Nanobody replacements against a gamma-butyrobetaine hydroxylase-like domain

The target is a gamma-butyrobetaine hydroxylase-like N-terminal domain-containing protein from Bdellovibrionota: MNVTPTQIGPYSSTEMLVSWNTGEKYAVPYIELRYYCPCASCVDEHTGERTIQRTSISPDIRPTDVQLVGRYAVQIYWSDQHSTGMYHYDRLHELCRKQGRALAQ

The starting nanobody and first lead, numbered sequentially, is: DVQLVESGGGLVHPGGSLRLSCAASGRTSSIKGMGWFRQAPGKDREFVAAIKMSSGLTYYADSVQGRFTISRDNDKNSVYLQMNSLKPEDTAVYYCAARTRPRFGLAEDDFDYWGRGTQVTVSS

All structures here are computed, so every effect on binding is a prediction, not a measurement.

Problem: If L57I+Y59R were the only difference from the starting nanobody, would predicted binding remain the same?

Solution: No, it would fall sharply. In CDR2, L57 rests on target I8, while Y59 lies along the target strand from Q7 to P10, touches L17 and hydrogen-bonds to the P10 backbone. The variant has no reliable modeled pose. A flexible, charged arginine may be a poor substitute for that flat ring, but this step does not separate the replacements.

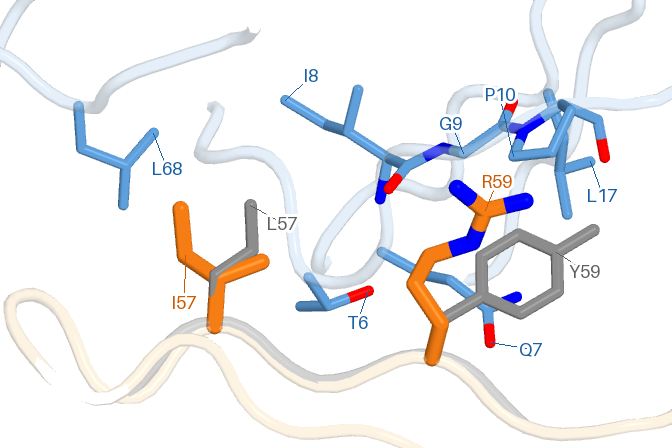
L57I+Y59R is laid onto the earlier pose near target I8, P10 and L17, with old side chains gray, new ones orange and target residues blue. Each close-up shows one of several predicted models, with close polar atoms joined by dashes; a bond that most other predictions lack is treated as absent in the text.

Problem: Would R103Q be expected to disrupt binding?

Solution: Yes, predicted binding weakens. Arginine and glutamine at this CDR3 position both only graze target T64 and D65. Elsewhere, binder Y59 loses its packing on target Q7, hinting at an indirect effect. The lead keeps R103.

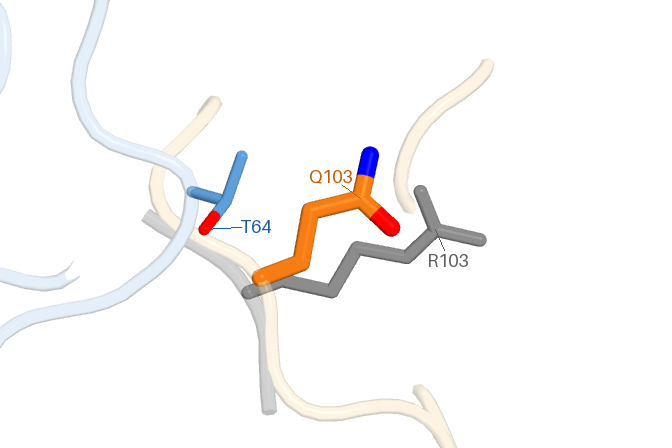
R103Q is shown beside target T64.

Problem: Does L106F impair modeled binding?

Solution: No, it improves it, and F106 enters the current lead. Both side chains sit against target P10 from CDR3. An aromatic face may suit the proline ring better than branched leucine does, although the contact partner is unchanged.

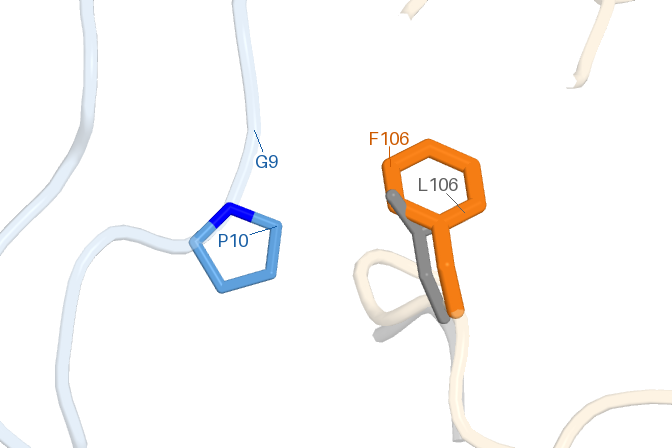
L106F is shown with target G9 and P10.

Problem: If the current lead gained L57H+P102R+F104W, would predicted binding hold steady?

Solution: No, it would drop steeply, and all three are discarded. Binder L57 touches target I8 and L68, and binder P102 rests on target D65. F104 nestles among target G9, P10, M16, Y30, P63, T64 and V66, with a backbone-to-backbone hydrogen bond to T64. The variant cannot be placed with confidence. Tryptophan may overfill that pocket, histidine may be too polar, or CDR3 may need proline's rigidity.

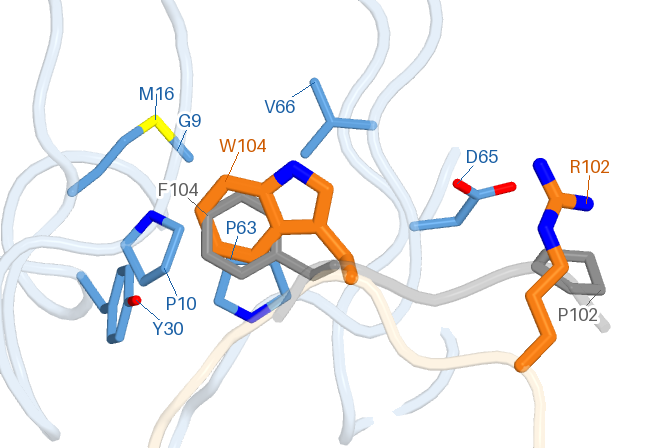
P102R and F104W are shown near target P10, M16, Y30, D65 and V66.

Problem: Would R103A+F106M disrupt binding in the model?

Solution: No, predicted binding is enhanced, and both replacements are kept. A103 still just brushes target T64 and D65, M106 still covers target P10, and binder Y59 slips off target I8. These contacts do not explain the gain or assign it to either replacement, but the design evidently tolerates losing both the charge at 103 and the ring at 106.

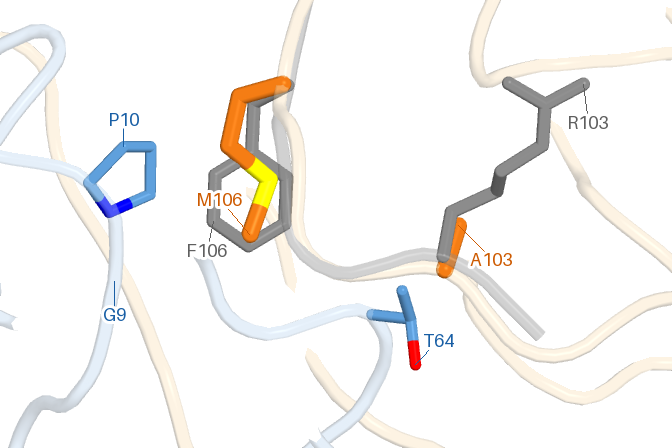
R103A+F106M is shown with target G9, P10 and T64.

Problem: Does D110E impair predicted binding?

Solution: Yes, it is impaired, so D110 stays. Neither acidic side chain makes lasting contact with the target, leaving the cause unclear. The extra methylene might disturb the shape of CDR3.

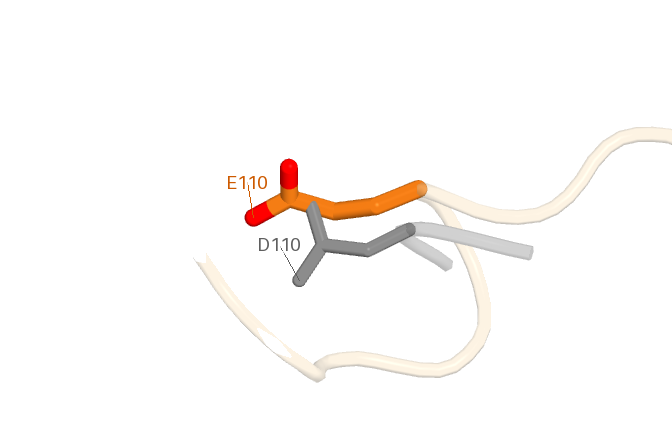
D110E is shown with no target residue close enough to draw.

Problem: With K32Y+T100S as the only difference from the current lead, would modeled binding remain the same?

Solution: Yes, roughly. Position 32 in CDR1 and position 100 in CDR3 have no persistent target contact before or after, which fits the lack of effect. Neither replacement is adopted here.

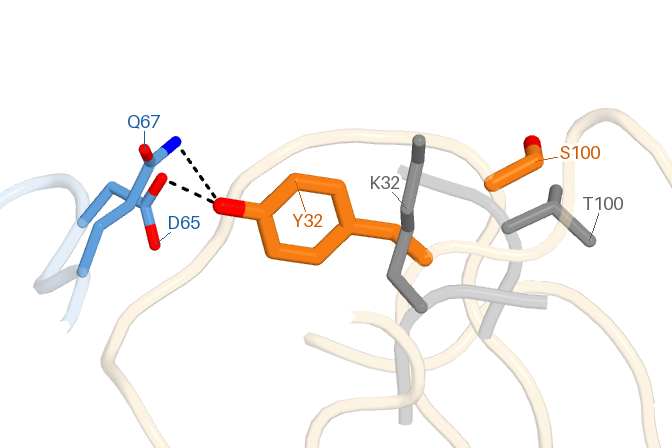
K32Y+T100S is shown with target D65 and Q67.

Problem: Would A103I be predicted to disrupt binding?

Solution: Yes, severely, and the lead keeps alanine. A103 only skims target T64 and D65, yet isoleucine leaves no dependable pose. Since long but unbranched arginine was accommodated, branching close to the backbone may be the trouble, perhaps distorting the loop that presents binder F104.

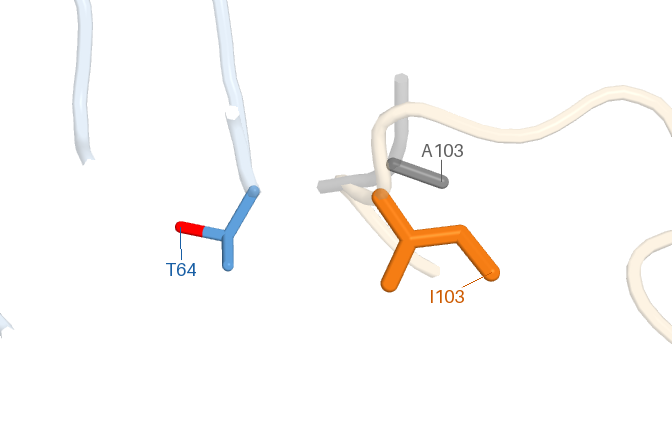
A103I is shown beside target T64.

Problem: Does L57Y+Y59F impair computed binding?

Solution: Yes, badly, and the pair is dropped. In the lead, L57 lies against target Q7 and I8, and Y59 hydrogen-bonds to the backbone of target P10. The variant's placement is uncertain. Phenylalanine keeps the ring at 59 but lacks the hydroxyl, while tyrosine at 57 may crowd the target strand. Either could be responsible.

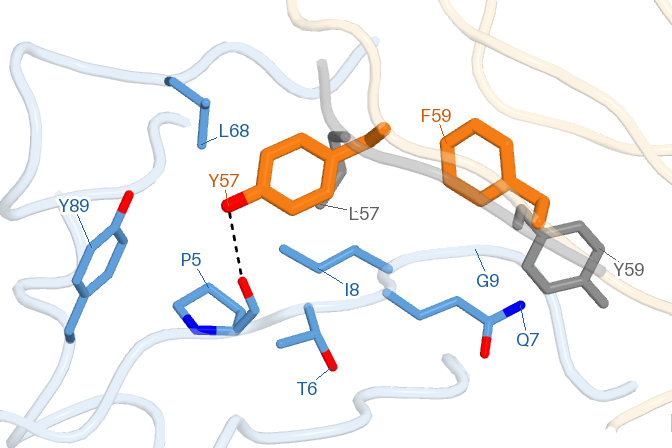
L57Y+Y59F is shown near target Q7, I8, G9 and L68.

Problem: If K52E+S55N were added to the current lead, would predicted binding be unchanged?

Solution: No, it would decrease greatly, so neither is kept. In CDR2, K52 forms a salt bridge with target D65, and S55 touches target L68. No convincing pose survives the replacements. Glutamate would face a like charge on D65, making repulsion the likely cause, though S55N may contribute.

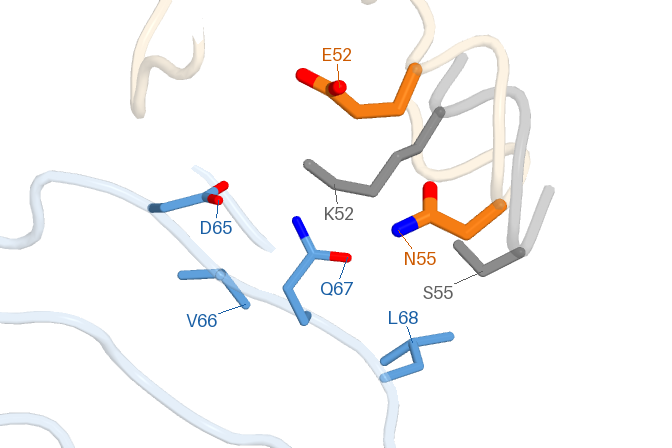
K52E+S55N is shown with target D65, V66, Q67 and L68.

Problem: Would S54T+Y59R+F104V disrupt modeled binding?

Solution: Yes, it suffers heavily, and the lead stands. Binder S54 is only at the fringe of target Q67, but Y59 and F104 both pack around target G9 and P10. The model finds no trustworthy pose without these rings. Valine is probably too small for the pocket that F104 fills, although Y59R also appeared in an earlier large loss.

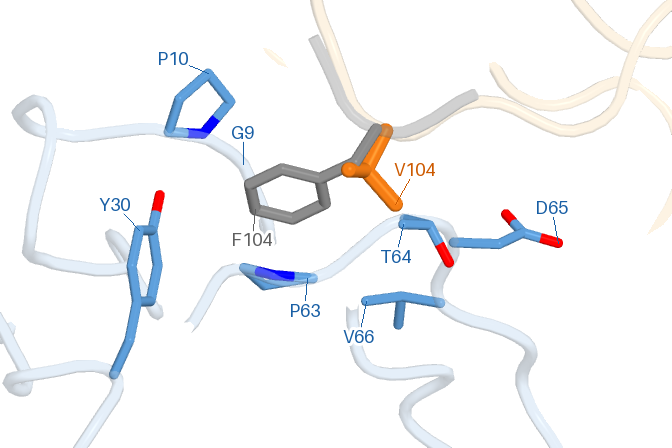
F104V is laid onto the earlier pose among target P10, Y30, P63 and V66.

Problem: Does I31L+K32Y+G33D impair predicted binding?

Solution: No, it improves, and all three CDR1 replacements join the current lead. Positions 31 and 33 remain without stable target contact, while Y32 now lightly touches target D65 and Q67. K32Y brought no gain when paired with T100S, so its new neighbors may help by reshaping the loop.

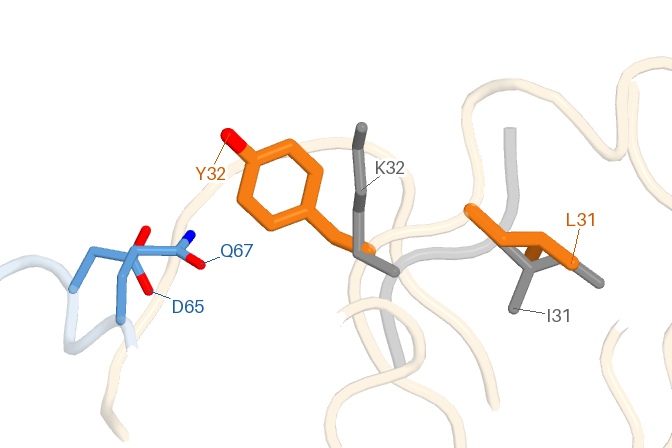
I31L and K32Y are shown near target D65 and Q67.

Problem: If T58I+G105W alone distinguished a variant from the current lead, would computed binding remain the same?

Solution: No, it would increase, and both are carried forward. G105 hardly reaches target P10, whereas W105 packs against target P10, S13, Y30 and R62 and hydrogen-bonds to the P63 backbone. Position 58 trades a hydrogen bond to the backbone of target T6 for a backbone-to-backbone bond with target I8, and binder L57 leaves target Q7. The broad indole plausibly covers unused surface, but better strand pairing in CDR2 could also contribute.

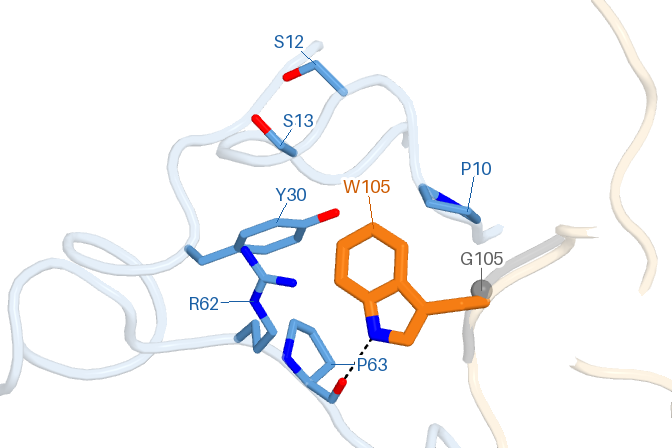
G105W is shown with target P10, S13, Y30, R62 and P63.

Problem: Would S55R+L57N be expected to disrupt binding?

Solution: Yes, predicted binding is far weaker, and the pair is set aside. R55 hydrogen-bonds to the backbone of target L68, where serine simply packed, and binder D62 gains a salt bridge with target K25. However, L57 covered target I8, V66 and L68, while N57 reaches only L68. The new polar bonds apparently do not make up for lost hydrophobic packing, though R55 may carry its own cost.

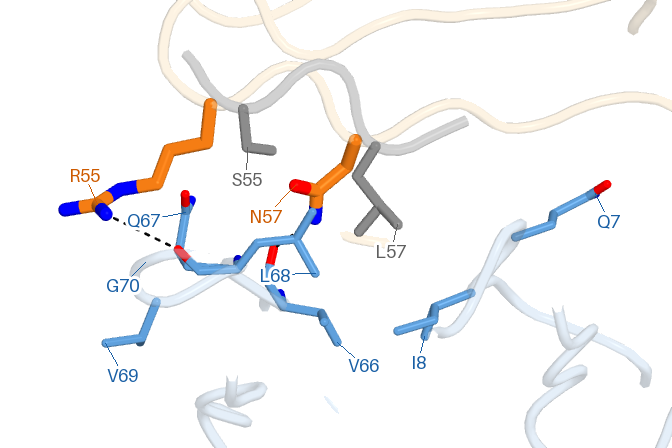
S55R+L57N is shown with target I8, V66 and L68.

Problem: Does L57I by itself impair modeled binding?

Solution: No, binding is left essentially intact, and the lead retains leucine. Isoleucine preserves the packing on target I8, V66 and L68 and also meets Q67, so either aliphatic residue seems to suit this patch. That points to Y59R as the main problem in the first step, although the surrounding design has since changed.

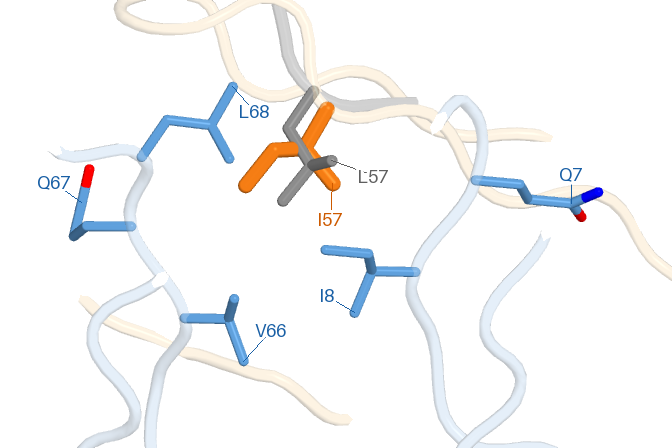
L57I is shown with target I8, V66, Q67 and L68.

Problem: If Y32Q were the sole change to the current lead, would predicted binding remain the same?

Solution: Yes, about the same, and Y32 stays. In this lead the tyrosine hydrogen-bonds to target D65 and Q67 and rests on D65, whereas glutamine only grazes Q67. Losing these contacts at little cost suggests that they are peripheral.

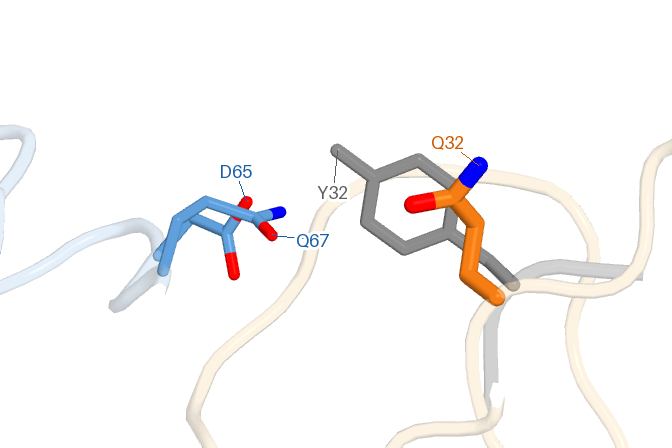
Y32Q is shown with target D65 and Q67.

The best design carries I31L+K32Y+G33D+T58I+R103A+G105W+L106M relative to the start. It has a confidently modeled interface and is predicted to bind far better: DVQLVESGGGLVHPGGSLRLSCAASGRTSSLYDMGWFRQAPGKDREFVAAIKMSSGLIYYADSVQGRFTISRDNDKNSVYLQMNSLKPEDTAVYYCAARTRPAFWMAEDDFDYWGRGTQVTVSS

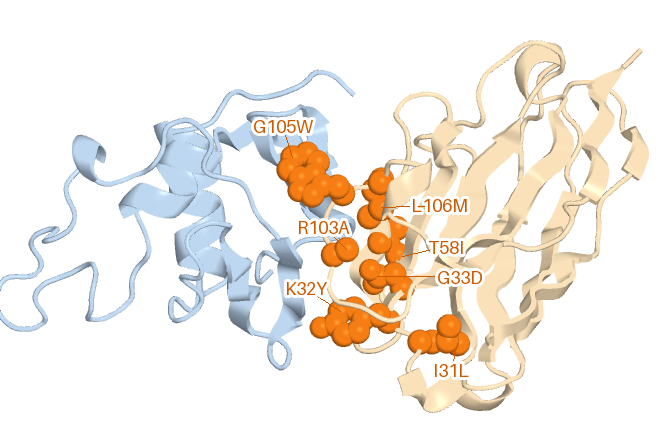
The final complex shows the target in pale blue, the binder in pale orange and the side chains that differ from the start as orange spheres.

The predictions favor a binder that surrounds target P10 with rings and nonpolar side chains: tyrosine at 59, phenylalanine at 104 in the pocket by target M16, Y30 and V66, tryptophan at 105 reaching toward target R62 and P63, and methionine or phenylalanine at 106. In CDR2, they favor lysine at 52 opposite target D65, leucine or isoleucine at 57 over target I8, V66 and L68, and backbone pairing from I58 and Y60 to target I8 and Q7. Several of these preferences rest on combined replacements.

Alanine at 103 and aspartate at 110 are worth keeping despite little or no target contact, while position 32 is more forgiving. The predictions argue against glutamine or isoleucine at 103 and glutamate at 110 and, less directly, against an acid at 52, polar or aromatic residues at 57, replacing the tyrosine at 59, and enlarging or shrinking the side chain at 104.